Interviewer: The target is the ECF RNA polymerase sigma factor SigW: MKDNEIISLFEIRDEHAIEALSDKYHPYCYKIAWNLLTNKEDSEECLNDTWFSVWSLIPPKKPSVLSHFCGRITRNLSIDRLRKKYANRRPDVHMADVLGEMDQLSVTYTIEDQLAEKELLEIINDFLGKMDTEDRDIFVRRYWFFDSVAAIAKRHAMSVGSVKMNLYRSRKKLLKVLKKEGKHL

The starting design is a 70-residue minibinder: NEEEQRQEIYSVAEELFAKGVITVQEYHKIKSMNIEEAIAYLEEIAKKANPKNRAKLLEGVRRLKEAAAQ

Computed backbone of the complex, before any changes:
């Protein structure tokens, strides 16, 4: 089913809209939720929450990119679940590392929220195009695919610390480019 | 089946995007397509690509055609 047809089902309040959306975008949204939550039940709950969020938002929202709209909602709900999970645990060194990762993902979410602007997309594509291959793969896998830092480290034969430092440098470069163009996080 | 085709579209799109072969907009657009549309879209992009990127795009096309045949 085409995205416009799915959106039309939401607009006329046809409850089959949820099934149509899920049939098409469950594999995409599930990977996002799984990469953050690493738990089947939590991921499926997050996806159900995603579908009902779309039901509440369309209408009046009319997303130009339905996959991006759904993926963004899934990511946000997954991050919210992570924050709640760790907010109820005793602090330790491991927990501090996890919370630091969630804060970094929230920064990336803010950048991606601005992707609806044509000018911002041109800036992002130019930035990615100028990155060397290794730096781009690390950056894209972390911030668009939500691969864990450990998985990225294994893929690139790097230490976890080296991947974290690489991501930090790339984030700083992107933030400088965005600030120069009048874009702020 | 259709779910396997959807997963292959998303996998091909992710690999091409991470390699810098397609843009953010192209990455999002291909994810909205069915398998036949995705094949045609990648072939269109491949016609304009440099030889290195063209090879990667055509490998993506081959993977999608294989998935479509199953």
């Amino acid at each position: 089913m085409k995205d416009n047809e799915i959106i039309s089902l939401f607009e006329i309040r046809d409850e089959h809209a949820i099934e149509a959306l899920s049939d098409k975008y469950h594999p995409y949204c599930y990977k996002i939720a799984w990469n953050l939550l690493t738990n089947k039940e939590d991921s499926e709950e997050c996806l159900n929450d995603t579908w009902f969020s779309v039901w509440s938002l369309i209408p009046p929202k009319k997303p130009s990119v339905l996959s991006h709209f759904c993926g963004r909602i899934t990511r946000n709900l997954s991050i919210d679940r992570l924050r709640k999970k760790y907010a109820n645990r005793r602090p330790d060194v491991h927990m501090a590392d996890v919370l630091g990762e969630m804060d970094q993902l929230s920064v990336t979410y803010t950048i991606e929220d601005q992707l609806a602007e044509k000018e911002l997309l041109e800036i992002i594509n130019d930035f990615l195009g100028k990155m060397d291959t290794e730096d781009r793969d690390i950056f894209v896998r972390r911030y668009w695919f939500f691969d864990s830092v450990a998985a990225i480290a294994k893929r690139h034969a790097m230490s976890v610390g080296s991947v974290k430092m690489n991501l930090y440098r790339s984030r700083k470069k992107l933030l400088k480019v965005l600030k120069k163009e009048g874009k702020h996080l | 089946n259709e779910e396997e085709q959807r997963q292959e579209i998303y996998s091909v799109a992710e690999e091409l995007f991470a390699k810098g072969v397609i843009t953010v907009q192209e990455y999002h657009k291909i994810k909205s397509m069915n398998i036949e549309e995705a094949i045609a879209y990648l072939e269109e992009i491949a016609k304009k690509a440099n030889p290195k990127n063209r090879a990667k795009l055509l490998e993506g096309v081959r993977r999608l055609k294989e998935a479509a045949a199953q």

How does it sit?

Designer: Its first two helices lie across the target, from Lys24, Pro27 and Tyr28 to a largely hydrophobic patch containing Leu128, Val140, Trp144 and Phe145. All structures and outcomes here are computed and would need experimental confirmation.

Interviewer: Binder Glu14 forms a salt bridge with target Lys31 and rests against Phe145. Is binding better after E14M?

Designer: No, it's predicted to be worse. Methionine lies against target Tyr28, Lys31 and Phe145, but the extra packing apparently can't replace the charge pair.

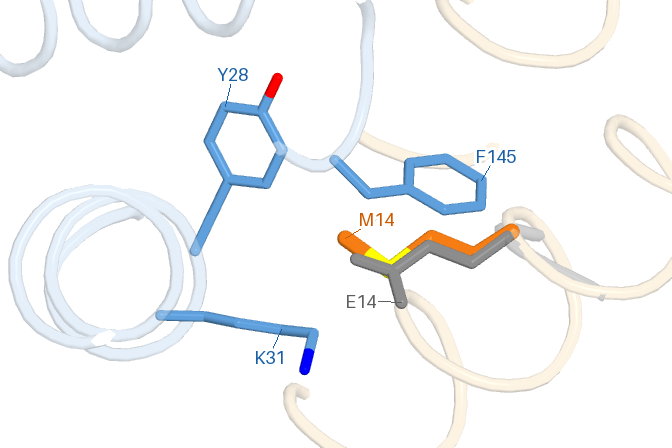
E14M near target Tyr28, Lys31 and Phe145, with the old side chain gray, the new one orange and target residues blue. Here and below, any dashes link polar atoms that lie close in one sampled model; the text goes by what most predictions agree on, which may be fewer bonds.

Interviewer: Binder Phe17 nestles among target Leu128, Val140, Trp144 and Phe145, while Lys19's backbone hydrogen-bonds to target Arg136. How does F17G+K19Q affect the bound state?

Designer: It's predicted to be greatly destabilised, with no reliable pose. Stripping the ring from that hydrophobic patch is a plausible cause, though the edits aren't separated.

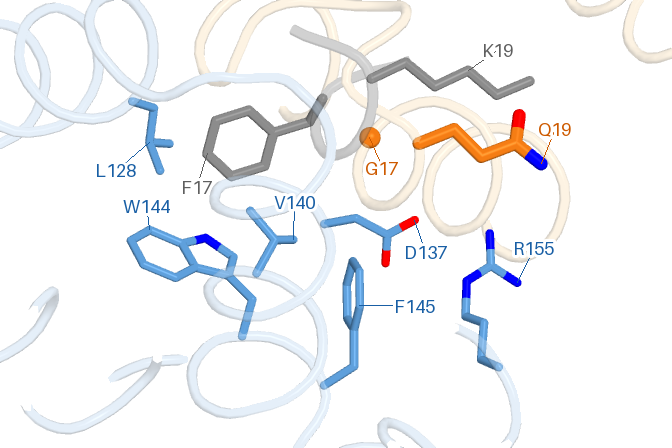
F17G+K19Q with target Leu128, Val140, Trp144 and Phe145.

Interviewer: Binder Arg6 touches target Lys24, and binder Tyr27 meets target Phe145. Does R6K+Y27R improve, impair or maintain binding?

Designer: It likely impairs it severely; no convincing complex emerges. Arginine may suit the aromatic neighbour poorly, but either edit could contribute.

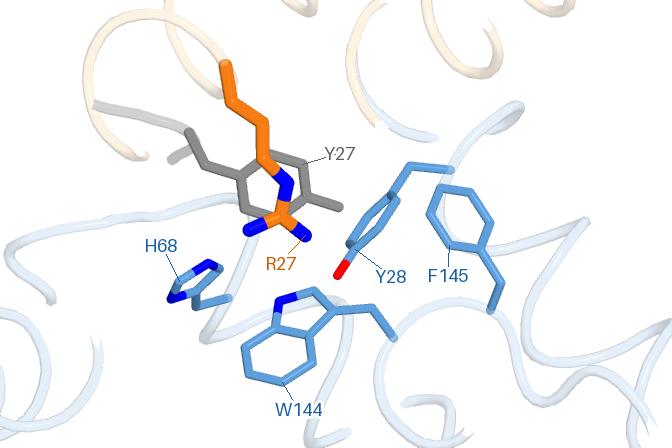
Y27R with target Tyr28, His68, Trp144 and Phe145.

Interviewer: Could Y27M alone, replacing that ring beside target Phe145, boost affinity?

Designer: No, predicted binding falls sharply. Methionine only grazes target Trp144 and Phe145, and contacts elsewhere reshuffle. Hydrophobicity seems insufficient without the ring's shape and bulk.

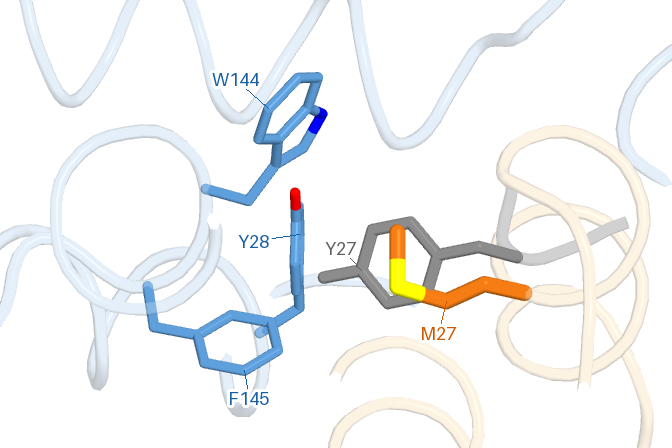
Y27M with target Tyr28, Trp144 and Phe145.

Interviewer: Binder Glu14 pairs with target Lys31, and Glu37 brushes target Lys2. Would E14Q+E37R hurt the grip?

Designer: Yes, it's expected to weaken. Gln14 keeps target Phe145 but loses the salt bridge, and Arg37 finds no stable partner. That fits a need for charge at 14, without isolating it.

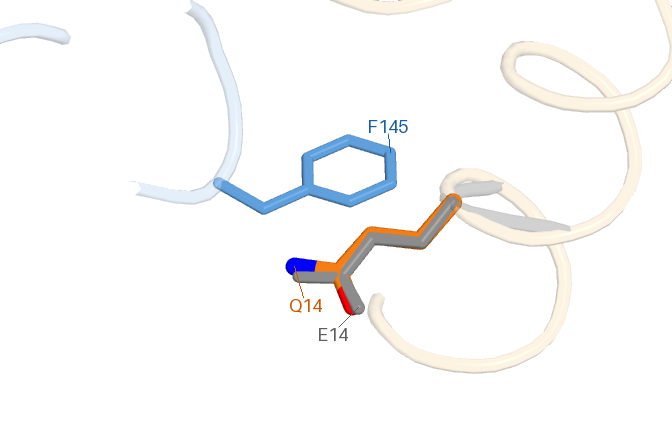
E14Q beside target Phe145, with the old binder laid onto the new pose.

Interviewer: Binder Ala18 sits against target Phe145. Is binding better after A18V?

Designer: It's predicted to be about the same. Valine also reaches target Asp137 and Val140, and its backbone bonds to Arg136. Why those additions bring no gain is unclear. The starting design remains the running best.

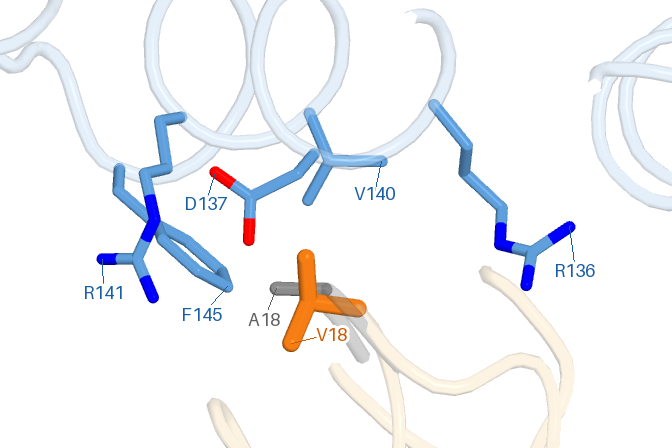
A18V with target Arg136, Asp137, Val140 and Phe145.

Interviewer: Binder Tyr10 covers target Pro27 and Tyr28 and hydrogen-bonds to Lys24's backbone; binder Phe17 occupies the hydrophobic patch. What does Y10A+F17Y do to the bound state?

Designer: It's strongly destabilised in the prediction, and its placement is uncertain. Losing one ring could be responsible, as could burying a hydroxyl on the other.

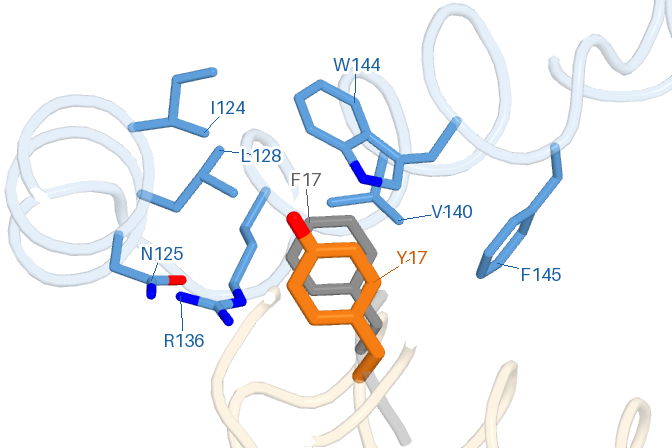
F17Y with target Leu128, Val140, Trp144 and Phe145.

Interviewer: Binder Lys31 lies along target Tyr28. What's your estimate for K31T: improved, impaired or maintained?

Designer: Likely much impaired. Threonine still touches Tyr28 and hydrogen-bonds to target Ser67, but binder Ala18 leaves target Phe145 and several hydrogen bonds rearrange. Perhaps lysine's long chain helps seat the helices.

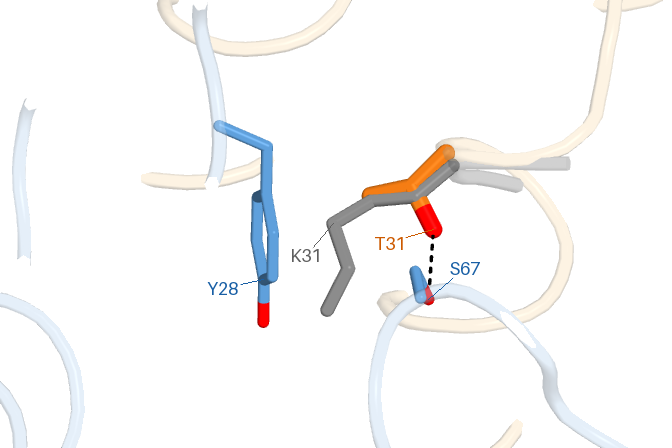
K31T with target Tyr28 and Ser67.

Interviewer: Could Y10D, changing the binder tyrosine that meets target Lys24, Pro27 and Tyr28, raise affinity?

Designer: No, it likely lowers it. Aspartate makes no lasting contact, and binder Arg6 and Ser32 both let go of target Lys24. A short, charged side chain presumably can't cover that surface.

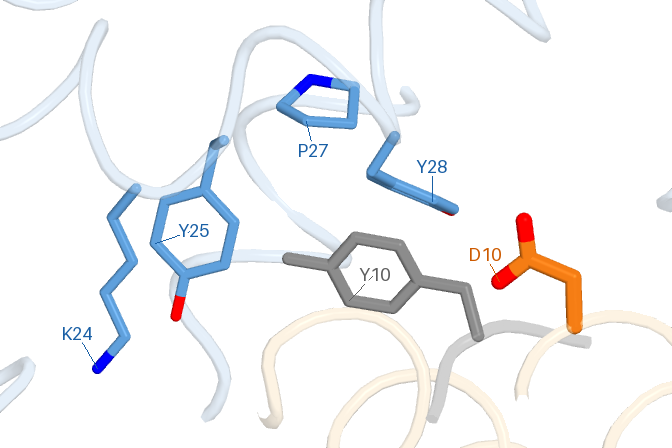
Y10D with target Lys24, Tyr25, Pro27 and Tyr28.

Interviewer: Binder Gly20, in the loop between the first two helices, just skims target Arg136. Would G20D hurt the grip?

Designer: Yes, badly, according to the prediction, which settles on no dependable pose. Despite the arginine nearby, the turn may need glycine's backbone freedom or lack room for a side chain.

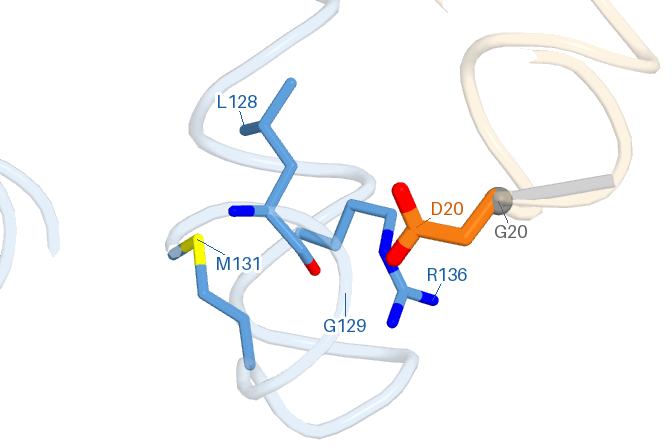
G20D laid onto the earlier pose, near target Leu128, Gly129, Met131 and Arg136.

Interviewer: Binder Phe17 and Ala18 both touch target Phe145. Is binding better after F17R+A18L?

Designer: It's predicted to be far worse, without a trustworthy complex. Burying a charge at 17 is probably costly, though leucine might also crowd its neighbours.

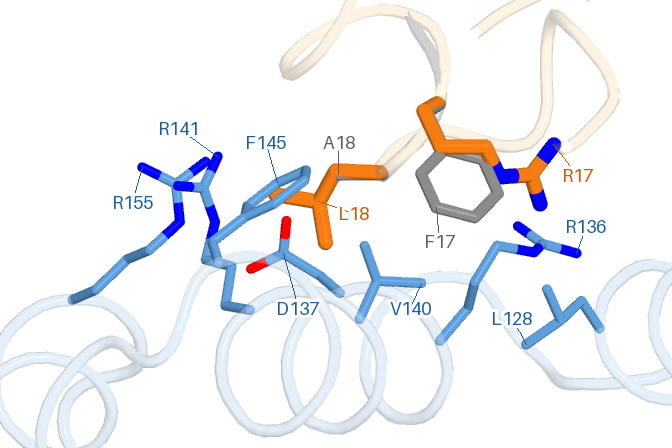
F17R+A18L laid onto the earlier pose, near target Leu128, Asp137, Val140 and Phe145.

Interviewer: Binder Gln7 rests on target Pro27, with binder Phe17 in its hydrophobic patch. How would you characterise the bound state after Q7V+F17K?

Designer: Heavily destabilised in the model, with no clear docking position. Every replacement of Phe17 so far shares that result, suggesting the ring matters, although each comes with another edit.

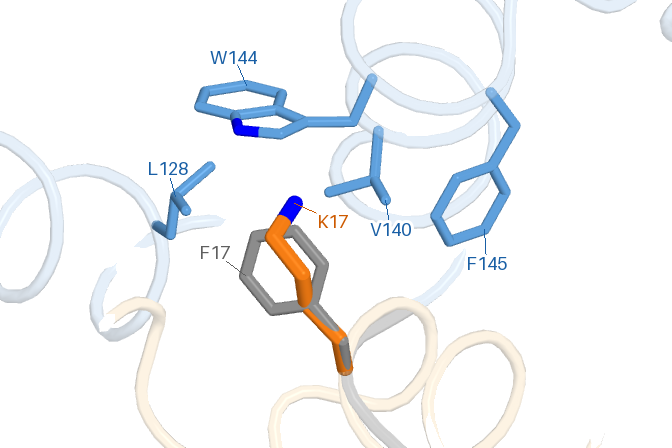
F17K laid onto the earlier pose, among target Leu128, Val140, Trp144 and Phe145.

Interviewer: Does Q7E alone, at that contact with target Pro27, improve, impair or maintain binding?

Designer: It likely maintains it. Glutamate hardly reaches Pro27, so that contact seems to contribute little. The edit isn't kept.

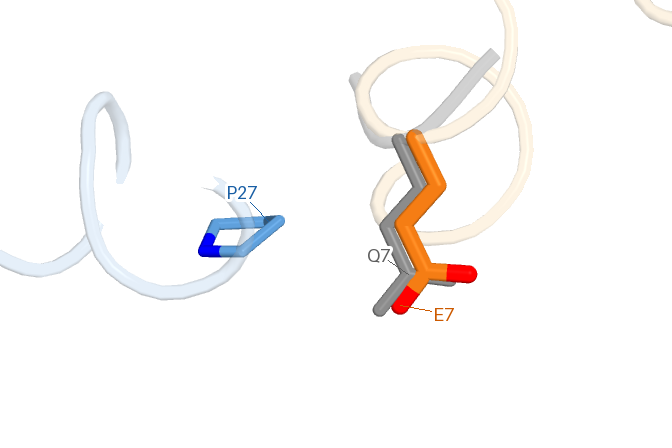
Q7E beside target Pro27.

Interviewer: Could E14V, replacing the binder glutamate beside target Lys31 and Phe145, strengthen binding?

Designer: No, predicted binding drops steeply and the pose becomes unreliable. Like methionine and glutamine, valine can't form the salt bridge. Its short, branched shape also suits helices poorly, perhaps explaining the larger loss.

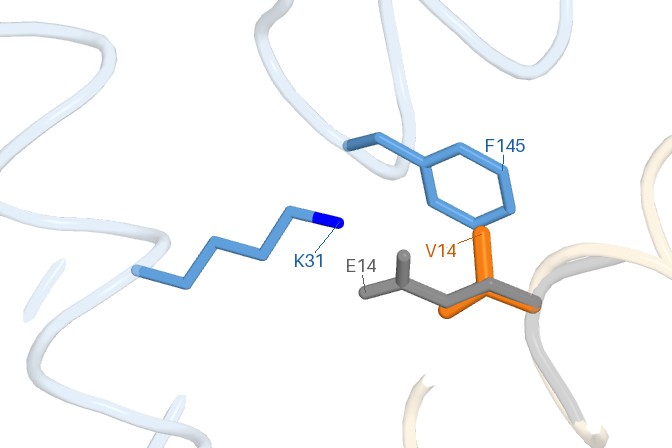
E14V laid onto the earlier pose, near target Lys31 and Phe145.

Interviewer: Binder Ser32 makes a backbone hydrogen bond with target Lys24. Would S32R loosen the grip?

Designer: Yes, it's expected to. Arginine finds no consistent partner, the binder shifts, and its Arg6 and Tyr10 lose contacts with target Lys24. A bulky positive residue near that lysine may push the surfaces apart.

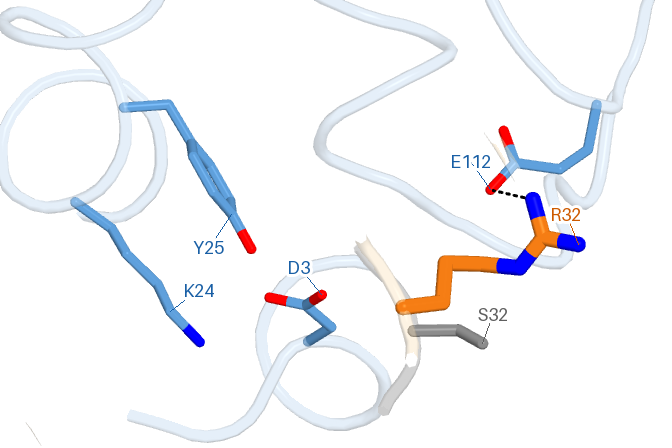
S32R with target Asp3, Lys24, Tyr25 and Glu112.

Interviewer: Binder Val24 touches target Asn125 and hydrogen-bonds to it through the backbone. Is binding better after V24I?

Designer: Yes, it's predicted to be better. Isoleucine keeps that bond and reaches target Leu121, Ile124, Leu128 and Trp144. The extra carbon probably fills hydrophobic space that valine leaves open. This becomes the running best.

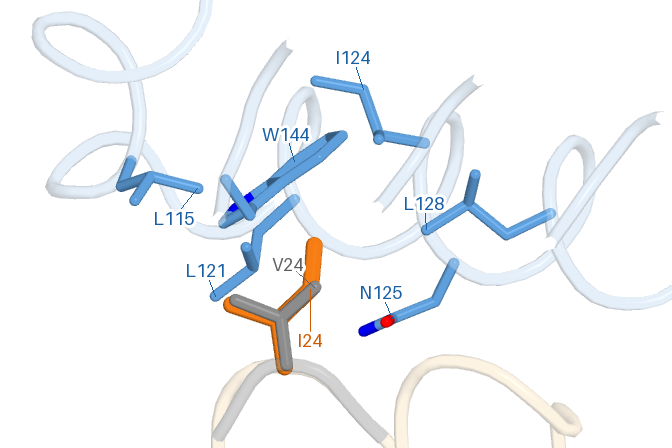
V24I with target Leu121, Ile124, Asn125, Leu128 and Trp144.

Interviewer: Binder Ile24 now sits in that hollow, and Lys19 still bonds to target Arg136 through its backbone. How does K19A+I24L affect the bound state?

Designer: It's predicted to be further stabilised, so both edits carry forward. Ala19 keeps the backbone bond. Leu24 holds target Leu121, Asn125 and Trp144, trading Ile124 and Leu128 for Leu115. Binder Ala18 gains target Val140, and binder His28 leaves target His68 and hydrogen-bonds to Glu112. Leucine may fit better, or removing a positive charge near Arg136 may help; the credit can't be divided.

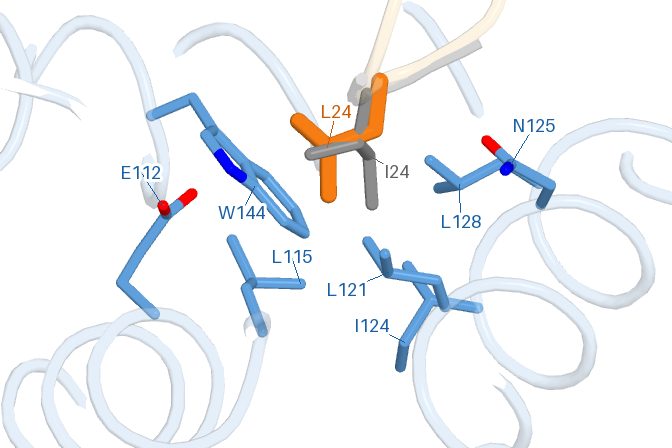
I24L with target Glu112, Leu115, Leu121, Asn125 and Trp144.

Interviewer: Which design comes out best overall?

Designer: The starting design with K19A+V24L, which has a confidently modelled interface and better predicted binding: NEEEQRQEIYSVAEELFAAGVITLQEYHKIKSMNIEEAIAYLEEIAKKANPKNRAKLLEGVRRLKEAAAQ

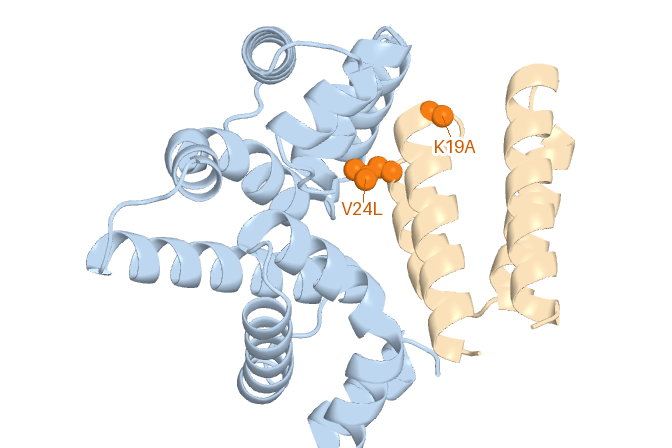
The whole final complex, with the target pale blue, the binder pale orange and side chains that differ from the start as orange spheres.

Interviewer: So what does this target want from a binder?

Designer: The predictions favor leucine or isoleucine at binder position 24, reaching target Leu121 and Trp144 while its backbone bonds to Asn125. They favor tyrosine at 10 over target Pro27 and Tyr28, tyrosine at 27 against Phe145, and probably phenylalanine at 17 in the hydrophobic patch. Binder Glu14 is best kept for its salt bridge with target Lys31, binder Lys31 for lying along target Tyr28, and Gly20 for the turn.

Position 7 tolerates glutamate, 18 tolerates valine, and 19 can be alanine, since its bond uses the backbone. The predictions argue against removing the aromatic rings, neutralising Glu14, shortening binder Lys31, or putting aspartate at 20 or arginine at 32. Added contacts alone are no guarantee: the clearest modelled gain from a single edit comes from extending a hydrophobic side chain into nearby space while keeping its existing hydrogen bond.